Target: head-tail connector protein from Anaerotignum (possibly one domain of it).
Target sequence: MKISDLTIEEVKLFCRAEGEAEEDILFAAIMDAGKQFIQSQTGMSEEEIDTKADLTLAFLMLAADMYENRTYTILTSGKTPNINPAASAIINQYCRIIL
Binder, a nanobody, as it stood at the start: QVQLQESGGGLVQAGGSLRLSCAVSGSSLSNIYFDWYRQAPGKQRELVASLFLSGSTKYADSVKGRFTITRDNAKNTVYLQMNSLKPEDTAVYYCHALDFDFDEYFSVDEYWGQGTQVTVSS

The predicted pose of the binder on its target:
């Protein structure tokens, strides 16, 4: 499955947020930000990212992290966000490929 | 801490134009998603225009072709240019931002401005 094929509802399902219609804009912004971040880290174009299925998994992991770490930062400053090391490991594999 | 301050609201005749500004302090504009919301009396707040990190924009159907969202990174300011204004555009307009952090962890912080009144007379 490609990143470009993911719908907001599919990303919500992965993030355990299904049925939250009020959060469509948040998820649209998260999905855009996640794609920009992966492109920035790998140097790959949006089209190139779509050719790598493991980057789709990394993208979903990034989205879940951003969603989980959004509410507590605004309302309380005391929560330490969790970093998903599997997403970073996948993305870093592509950073090491010299073209 | 990001702070948002709207300005540029006021009274304008139908068919006129206004430009709203949202000054951002406490951070640079990199990695910030912006949008404008509006809320008319007795109605729910509705999305008007979005500006994504990619530079992509989206608009509510009711404002397409009349409103334009832009940013000026040198001035740390986001704008909403509103042309061909109609009485139904009368509302309090809010600047809204999602600040994405990719440094140590992946997070997003949400910020709202105080709002600026736009009144369009017939």
């Amino acid at each position: 499955m490609k990143i470009s094929d993911l719908t907001i509802e599919e990303v919500k399902l992965f993030c355990r947020a299904e049925g939250e219609a009020e959060e469509d804009i948040l998820f649209a912004a998260i999905m855009d930000a996640g794609k920009q971040f992966i492109q920035s880290q790998t140097g790959m174009s949006e089209e190139e990212i779509d050719t790598k299925a493991d980057l789709t998994l990394a993208f979903l992991m990034l989205a879940a992290d951003m969603y989980e770490n959004r509410t507590y930062t605004i309302l309380t400053s005391g929560k330490t966000p969790n970093i998903n090391p599997a997403a970073s490991a996948i993305i870093n594999q592509y950073c090491r490929i010299i073209l | 801490q990001v702070q948002l301050q709207e300005s540029g609201g006021g009274l304008v005749q139908a068919g006129g134009s206004l430009r709203l500004s949202c000054a951002v302090s406490g951070s640079s504009l990199s990695n910030i998603y912006f949008d404008w919301y509006r809320q008319a009396p007795g109605k729910q707040r509705e999305l008007v225009a979005s500006l994504f990190l990619s530079g992509s924009t989206k608009y509510a159907d009711s404002v397409k072709g009349r409103f334009t969202i832009t940013r000026d990174n040198a001035k740390n300011t986001v704008y909403l240019q509103m042309n061909s204004l109609k009485p139904e555009d009368t509302a309090v307009y809010y600047c809204h931002a999602l600040d994405f952090d990719f440094d140590e962890y992946f997070s997003v912080d949400e910020y709202w401005g105080q709002g600026t009144q736009v009144t369009v007379s017939s």

The structures here are computed, and every effect is read from a prediction model's score for the interface, with no experiment behind it. Numbering runs sequentially along each chain as shown and does not follow an antibody scheme.

## Round 1: positions 52, 106, 108 and 110

The edits were Phe52 to Arg in the binder's CDR2 loop, and Phe106 to Tyr, Val108 to Phe and Glu110 to Tyr in CDR3. Phe52 lay against the target's Ala28, Ala29 and Asp32. Phe106 touched the target's Phe37, Leu62 and Asp65, and its backbone hydrogen-bonded to Asn69. Val108 met Arg70, while Glu110 had no steady partner.

Once this variant was considered, binding to the target was expected to drop far below the baseline, which stayed unchanged. The model could not place the new side chains with confidence, so no new contacts can be read. One plausible cost is Arg52, which puts a charge where an aromatic ring had covered two alanines.

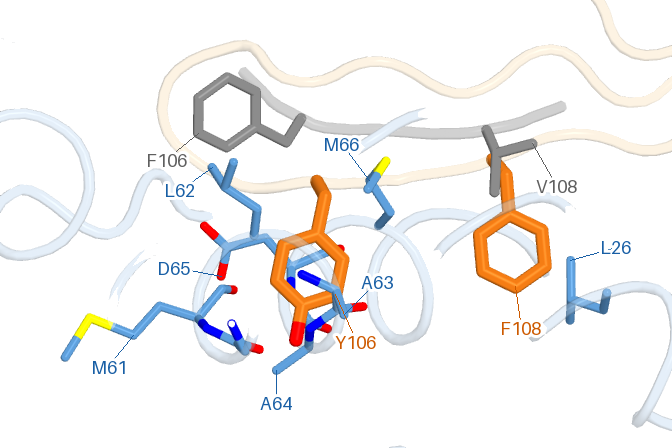
Phe106 to Tyr and Val108 to Phe laid onto the earlier pose, with the old side chains gray, the new ones orange and target residues including Leu62, Asp65 and Met66 blue. The close-ups each come from a single predicted structure, whose polar contacts are dashed; some don't hold up in repeat predictions, and the text doesn't count them.

## Round 2: positions 104, 108 and 109

Three CDR3 edits came next: Glu104 to Tyr, Val108 to Ser and Asp109 to Gly. Glu104 only grazed the target's Ile83, Val108 rested on Arg70, and Asp109 had slight contact with the same arginine.

Applied to this binder, the three edits were predicted to yield a far looser binder of the target, and the baseline was kept. The new residues had no reliable placement. The old contacts were too modest to explain so large a drop.

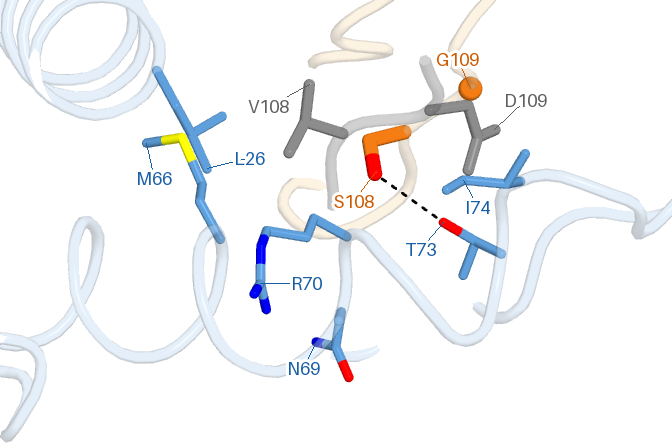
Val108 to Ser and Asp109 to Gly, with target residues including Asn69, Arg70 and Thr73.

## Round 3: positions 54, 102 and 105

Here the edits were Ser54 to Met in CDR2, with Phe102 to Ile and Tyr105 to Thr in CDR3. Ser54 hydrogen-bonded to the target's Asp32 through both backbone and side chain, and also touched Gln36. Phe102 sat among Ala33, Phe37 and Met66, and Tyr105 lay on Pro81.

As far as binding the target goes, the set was predicted to be detrimental, though less severely than the sets of the first two rounds. The baseline held. The binder settled in a different pose: Met54 reached the target's Asp65, Glu68 and Asn84, Ile102 moved to Met1, Thr56, Leu57 and Leu60, and Thr105 came near Met1. Methionine's side chain cannot replace serine's hydrogen bond to Asp32, which may have helped loosen the original pose.

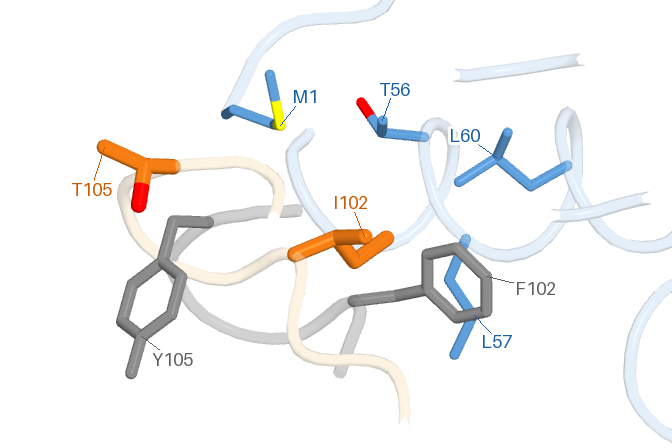
Phe102 to Ile and Tyr105 to Thr, the old binder laid onto the new pose, with the target's Met1, Thr56, Leu57 and Leu60.

## Round 4: positions 52, 54, 100 and 105

The edits were Phe52 to Trp and Ser54 to Ile in CDR2, and Phe100 to Tyr and Tyr105 to Val in CDR3. Phe52 covered the target's Ala28, Ala29 and Asp32; Ser54 held Asp32 and touched Gln36; Phe100 was buried against Ala29, Ile30, Ala33 and Met66; Tyr105 met Pro81.

From what the model said, these edits together likely diminished binding by a large margin, so none was carried forward. No trustworthy new contacts emerged. Isoleucine, like methionine, has no polar side-chain group to bond with Asp32, a likely part of the loss.

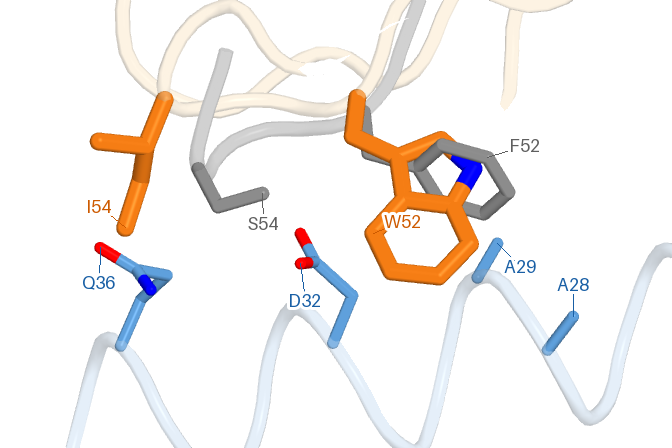
Phe52 to Trp and Ser54 to Ile laid onto the earlier pose, with the target's Ala28, Ala29, Asp32 and Gln36.

## Round 5: positions 35, 106 and 108

Asp35 to Trp in CDR1 was joined by Phe106 to Tyr and Val108 to Ser in CDR3. Asp35 merely brushed the target's Ile25. Phe106 still touched Phe37, Leu62 and Asp65, with its backbone bonded to Asn69, and Val108 lay on Arg70.

Computationally, the binder carrying these edits bound far less favorably than the baseline, which remained in place. The altered residues could not be placed confidently. Tryptophan is much larger than aspartate, so crowding at position 35 is possible, but the edits were not separated.

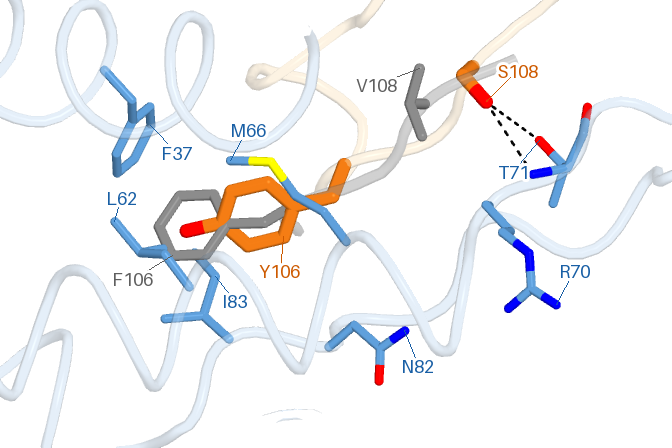
Phe106 to Tyr and Val108 to Ser, with target residues including Phe37, Leu62, Met66 and Arg70.

## Round 6: positions 33, 53, 105 and 109

This round brought Tyr33 to Ile in CDR1, Leu53 to Asn in CDR2, and Tyr105 to Leu and Asp109 to Ser in CDR3. Tyr33 touched the target's Ile25 and Ala29. Leu53 lay on Ala33 while its backbone hydrogen-bonded to Asp32. Tyr105 met Pro81, and Asp109 came near Arg70.

Once these four edits were considered, binding was expected to decrease greatly relative to the baseline, which did not change. The model offered no dependable view of the new contacts. Asparagine is more polar than leucine and probably suits the surface at Ala33 less well.

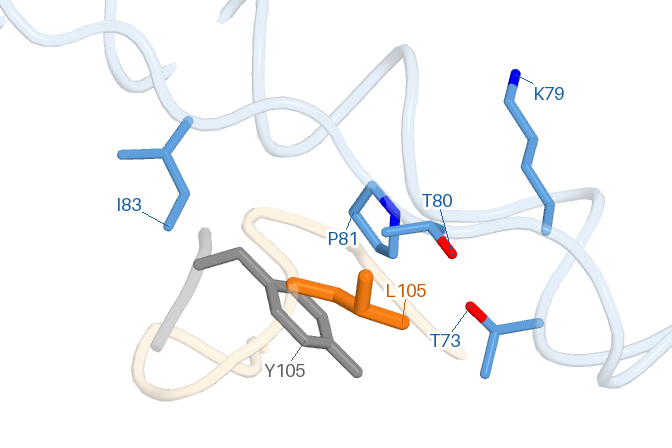
Tyr105 to Leu laid onto the earlier pose, with target residues including Thr80, Pro81 and Ile83.

## Round 7: positions 33, 104 and 107

The edits were Tyr33 to His in CDR1, and Glu104 to Tyr and Ser107 to Leu in CDR3. Tyr33 touched the target's Ile25 and Ala29, Glu104 grazed Ile83, and Ser107 rested on Asn69.

Applied to this binder, the set was predicted to yield a tighter binder of the target. His33, Tyr104 and Leu107 were all carried into the new baseline. Yet the listed contacts thinned: His33 kept Ala29 but not Ile25, Tyr104 had no steady partner, Leu107 lay lightly near Asn69 and Thr73, and Phe106 lost Asp65. The contacts therefore do not explain the gain, and no single edit can be credited.

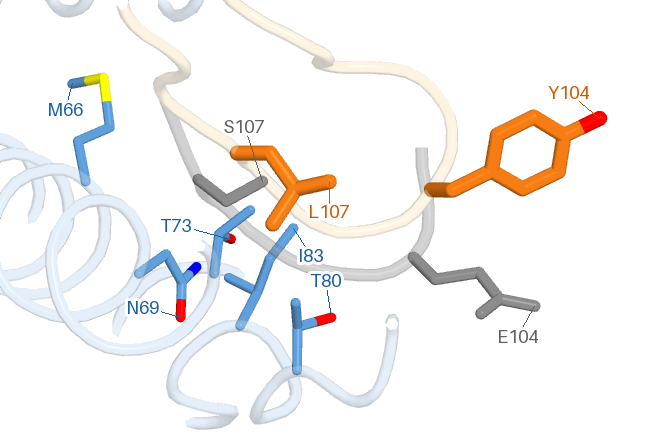
Ser107 to Leu and Glu104 to Tyr, with the target's Met66, Asn69, Thr73, Thr80 and Ile83.

## Round 8: positions 52, 54 and 100

Starting from that baseline, the edits were Phe52 to Lys and Ser54 to Phe in CDR2, and Phe100 to Asp in CDR3. Phe52 still covered the target's Ala28, Ala29 and Asp32, Ser54 bonded to Asp32 and touched Gln36, and Phe100 filled the space among Ala29, Ile30, Ala33 and Met66.

As far as binding the target goes, this combination was predicted to be strongly detrimental, and the baseline stood. The new side chains had no confident position. Asp100 would set a negative charge among nonpolar target residues, a likely source of much of the penalty.

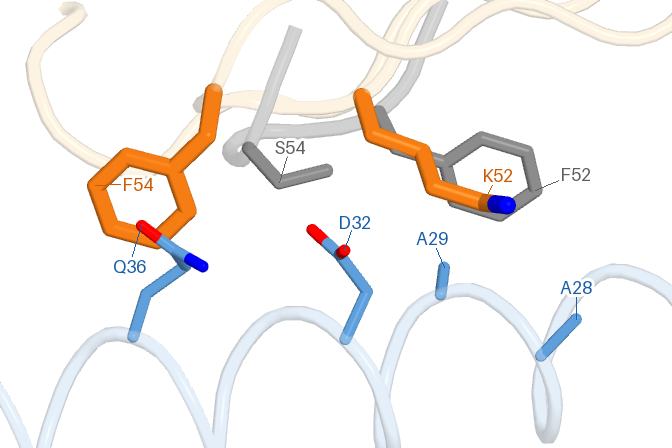
Ser54 to Phe and Phe52 to Lys laid onto the earlier pose, with the target's Ala28, Ala29, Asp32 and Gln36.

## Round 9: positions 98, 100 and 102

Three CDR3 edits followed: Leu98 to Tyr, Phe100 to Ile and Phe102 to Met. Leu98 touched the target's Leu26, Phe100 sat on Ala29, Ile30, Ala33 and Met66, and Phe102 lay on Ala33 and Phe37.

From what the model said, the set likely had no real effect on binding, and the baseline was left as it was. Tyr98 reached Ile25 as well as Leu26, Ile100 kept Ala29 and Ala33, and Met102 kept both of its predecessor's partners. Nearby, the backbone of Val108 gained hydrogen bonds to the backbones of Asn69 and Thr71, and Asp109 bonded to Thr71. Ile100 and Met102 are still nonpolar, which probably preserved much of the fit.

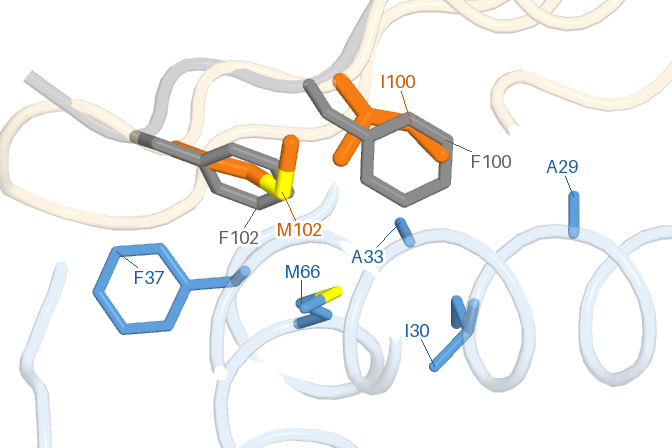
Phe100 to Ile and Phe102 to Met, with the target's Ala29, Ile30, Ala33, Phe37 and Met66.

## Round 10: positions 33, 106 and 108

The edits were His33 to Asn in CDR1, and Phe106 to Thr and Val108 to Ser in CDR3. His33 touched the target's Ala29, Phe106 met Phe37, Leu62 and Met66, and Val108 lay on Met66 and Arg70.

Computationally, the binder carrying these edits bound far less favorably than the baseline, which was retained. Asn33 kept Ala29, but Thr106 moved to Pro81 and Ser108 was left with a faint contact at Tyr72. Tyr104 gained Thr80, and Tyr105 gained Phe37 and Leu62. Loss of nonpolar contact at 106 and 108 may have contributed, though the contacts do not settle the matter.

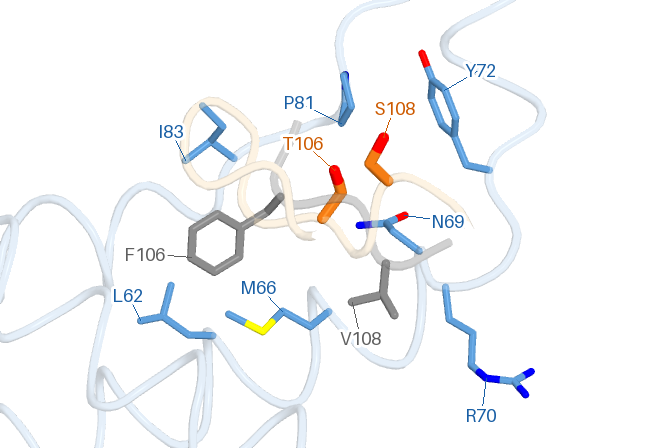
Phe106 to Thr and Val108 to Ser, with target residues including Leu62, Met66, Arg70, Tyr72 and Pro81.

## Round 11: positions 35, 100 and 105

Asp35 to Lys in CDR1 was tried with Phe100 to Met and Tyr105 to Phe in CDR3. Asp35 had slight contact with the target's Ile25, Phe100 lay against Ala29, Ile30, Ala33 and Met66, and the backbone of Tyr105 hydrogen-bonded to Asn69.

Once the three edits were considered, binding was expected to fall far below the baseline, which carried on unaltered. The new contacts could not be read. The reversal of charge at position 35 may have been costly, but nothing isolates it.

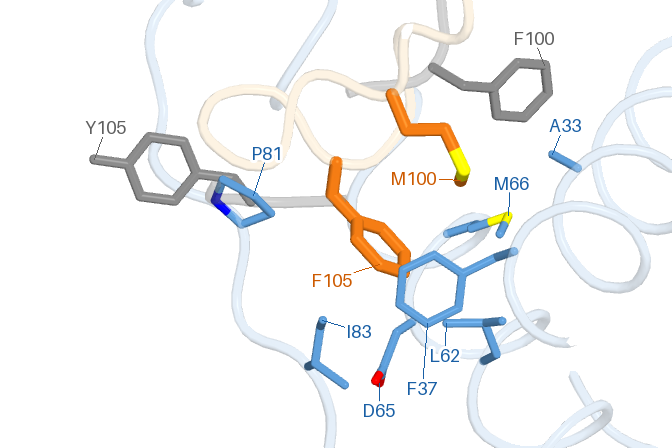
Tyr105 to Phe and Phe100 to Met, with target residues including Ala33, Phe37, Leu62 and Met66.

## Round 12: positions 98, 105 and 106

All three edits were in CDR3: Leu98 to Arg, Tyr105 to Asn and Phe106 to Trp. Leu98 touched the target's Leu26, the backbone of Tyr105 bonded to Asn69, and Phe106 met Phe37, Leu62 and Met66.

Applied to this binder, the edits were predicted to yield a much looser binder of the target, and the baseline remained. No reliable new contacts were available. Arg98 would bring a charge to nonpolar Leu26, a probable part of the cost.

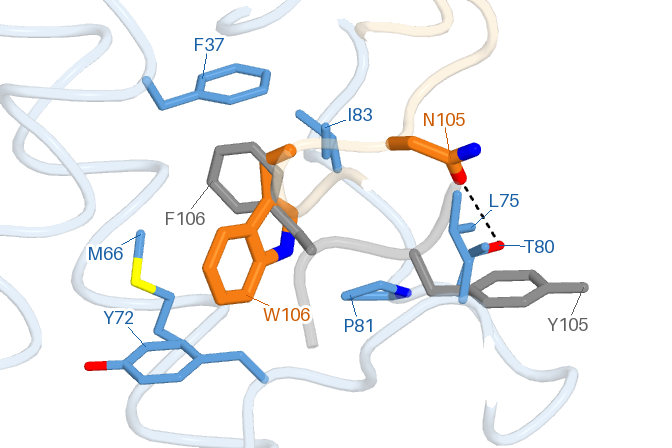
Phe106 to Trp and Tyr105 to Asn, with target residues including Phe37, Met66, Tyr72 and Pro81.

## Round 13: positions 50, 52, 106 and 107

The edits were Ser50 to Ala and Phe52 to His in CDR2, with Phe106 to Trp and Leu107 to Val in CDR3. Ser50 grazed the target's Ile25. Phe52 covered Ala28, Ala29 and Asp32, Phe106 touched Phe37, Leu62 and Met66, and Leu107 came near Asn69 and Thr73.

As far as binding the target goes, the group was predicted to be highly detrimental, leaving the baseline untouched. The model gave no firm placement for the replacements. His52 is smaller and more polar than phenylalanine, so it probably covers the alanines less well.

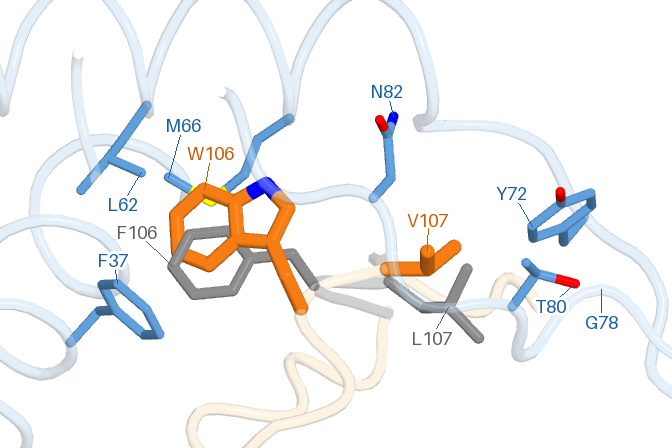
Phe106 to Trp and Leu107 to Val, with target residues including Phe37, Leu62, Met66 and Tyr72.

## Round 14: positions 56, 106, 108 and 109

Ser56 to Lys in CDR2 was combined with Phe106 to Ser, Val108 to Ser and Asp109 to Gly in CDR3. Ser56 had no steady target contact. Phe106 met the target's Phe37, Leu62 and Met66, Val108 lay on Met66 and Arg70, and Asp109 grazed Thr73.

From what the model said, the set likely enhanced binding, and all four edits entered the new baseline. The pose shifted. Ser106, Ser108 and Gly109 made only light contacts, and Lys56 came close to the target's Lys35, where like charges should repel. Meanwhile Phe100 gained Phe37, and Phe102 gained Gln36 and Ser40. The smaller side chains may have let the loop resettle around these two phenylalanines, but the edits were not tested apart.

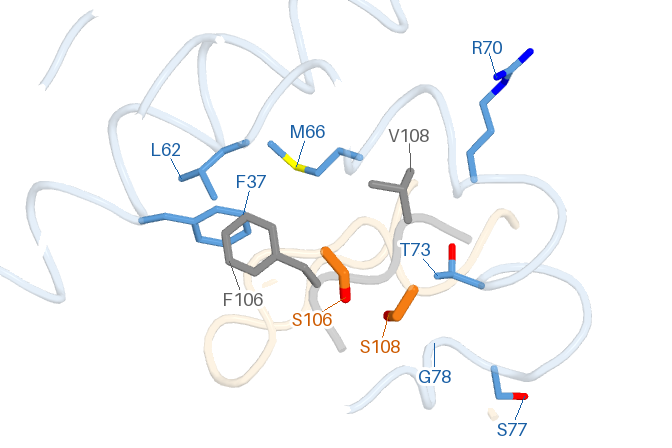
Phe106 to Ser and Val108 to Ser, with target residues including Phe37, Met66, Thr73, Ser77 and Gly78.

## Round 15: positions 58, 102 and 107

From the new baseline, the edits were Lys58 to Glu in CDR2, and Phe102 to Trp and Leu107 to Ala in CDR3. Lys58 brushed the target's Ile25, Phe102 touched Gln36, Phe37 and Ser40, and the backbone of Leu107 hydrogen-bonded to Thr73.

Computationally, the binder carrying this set bound far less favorably than the baseline, which was kept. Glu58 lost its contact, Trp102 shifted to Ala33, Phe37 and Met66, and Ala107 only skimmed Ile30, Met66 and Arg70. Phe100 lost Phe37, and Tyr105 lost a hydrogen bond to Gln41. The larger Trp102 may have displaced its neighbors.

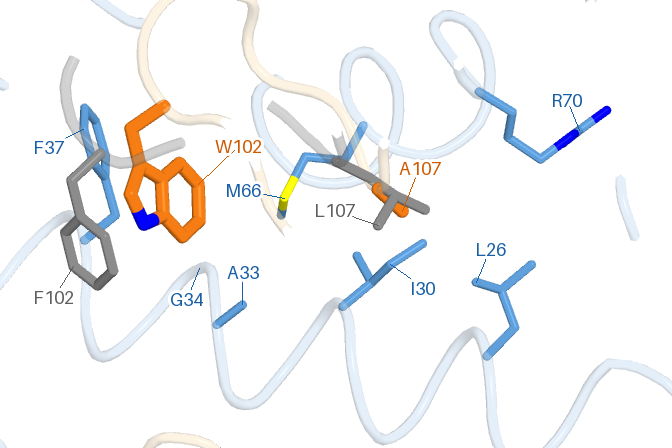
Phe102 to Trp and Leu107 to Ala, with target residues including Ile30, Ala33, Phe37, Met66 and Arg70.

## Round 16: positions 100, 101, 104 and 110

Four CDR3 edits were made: Phe100 to Trp, Asp101 to Ser, Tyr104 to Ile and Glu110 to Val. Phe100 touched the target's Ala29, Ile30, Ala33, Phe37 and Met66. Asp101 was near Phe37, Tyr104 lay on Thr80, and Glu110 grazed Ile74.

Once these edits were considered, binding was expected to decrease greatly relative to the baseline, which stayed put. The pose shifted. Trp100 kept only Ile30 and Met66, Ser101 lost its contact, Ile104 moved near Phe37 and Met66, and Val110 near Arg70. Tyr105 gained Met66 but lost its bond to Gln41, while Phe102 lost Phe37 and Ser40. Tryptophan's extra bulk probably fits poorly where Phe100 had been.

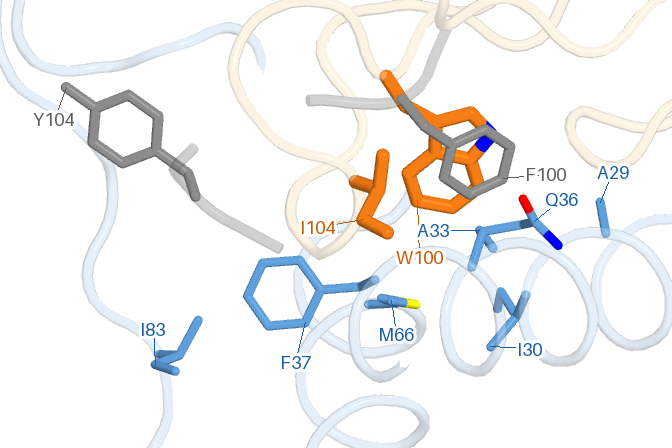
Phe100 to Trp and Tyr104 to Ile, with target residues including Ala29, Ile30, Ala33, Phe37 and Met66.

## Round 17: positions 33, 53 and 56

The edits were His33 to Pro in CDR1, with Leu53 to Arg and Lys56 to Arg in CDR2. His33 touched the target's Ala29, Leu53 lay on Ala33 with its backbone bonded to Asp32, and Lys56 sat near the like-charged Lys35.

Applied to this binder, the three edits were predicted to yield a far looser binder of the target, so the baseline stood. The replacements had no confident placement. Arg53 exchanges a nonpolar side chain for a charged one beside Ala33, a likely disadvantage.

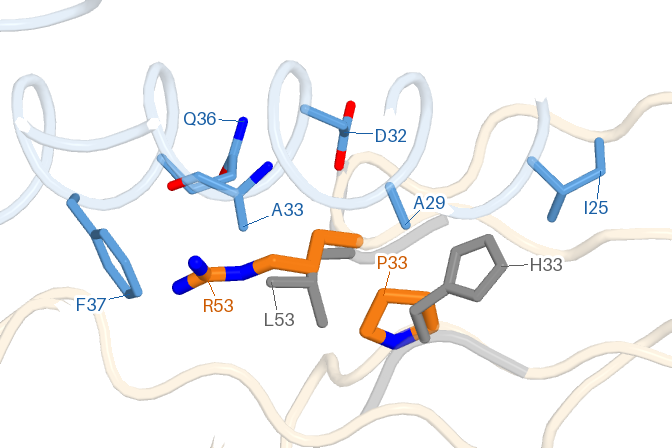
Leu53 to Arg and His33 to Pro laid onto the earlier pose, with target residues including Ala29, Asp32, Ala33 and Gln36.

## What this target wants from a binder

The best design by prediction was the baseline set in round 14. It carries His33, Lys56, Tyr104, Ser106, Leu107, Ser108 and Gly109, and the model is moderately confident of its interface.

Final binder sequence: QVQLQESGGGLVQAGGSLRLSCAVSGSSLSNIHFDWYRQAPGKQRELVASLFLSGKTKYADSVKGRFTITRDNAKNTVYLQMNSLKPEDTAVYYCHALDFDFDYYSLSGEYWGQGTQVTVSS

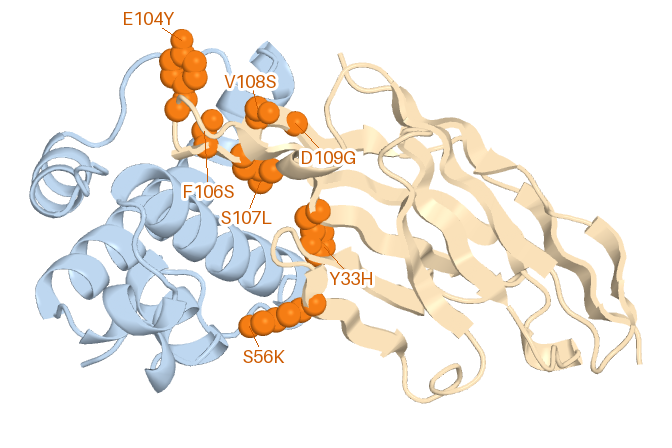
The whole final complex, with the target pale blue, the binder pale orange and the side chains that differ from the start shown as orange spheres.

The predictions favor a nonpolar CDR3 core against the target's helices. Phe100 covers Ala29, Ile30, Ala33, Phe37 and Met66, and Phe102 lies beside it. Ile100 and Met102 were tolerated together, whereas sets with Asp100 or with tryptophan at either position fared far worse. Nearby, Leu98 could become tyrosine without a predicted loss, but the set containing Arg98 did badly.

In CDR2, the predictions favor Phe52 over the target's alanines, Leu53 on Ala33, and a small, polar Ser54 bonded to Asp32. Every set that altered any of these lost ground, although none was changed alone. Tyr105 also looks worth keeping: in the final model it touches Phe37, Leu62 and Ile83 and bonds to Gln41.

Elsewhere, context matters. Ser108 appeared in losing sets as well as the round 14 gain, and position 106 accepted serine there after sets with tyrosine, threonine or tryptophan had failed. Lys56 came with a gain despite sitting near Lys35, so it is not a proven asset. The safest reading is to avoid charge or excess bulk in the nonpolar core, protect the contacts with Asp32, and test the edits from rounds 7 and 14 one at a time.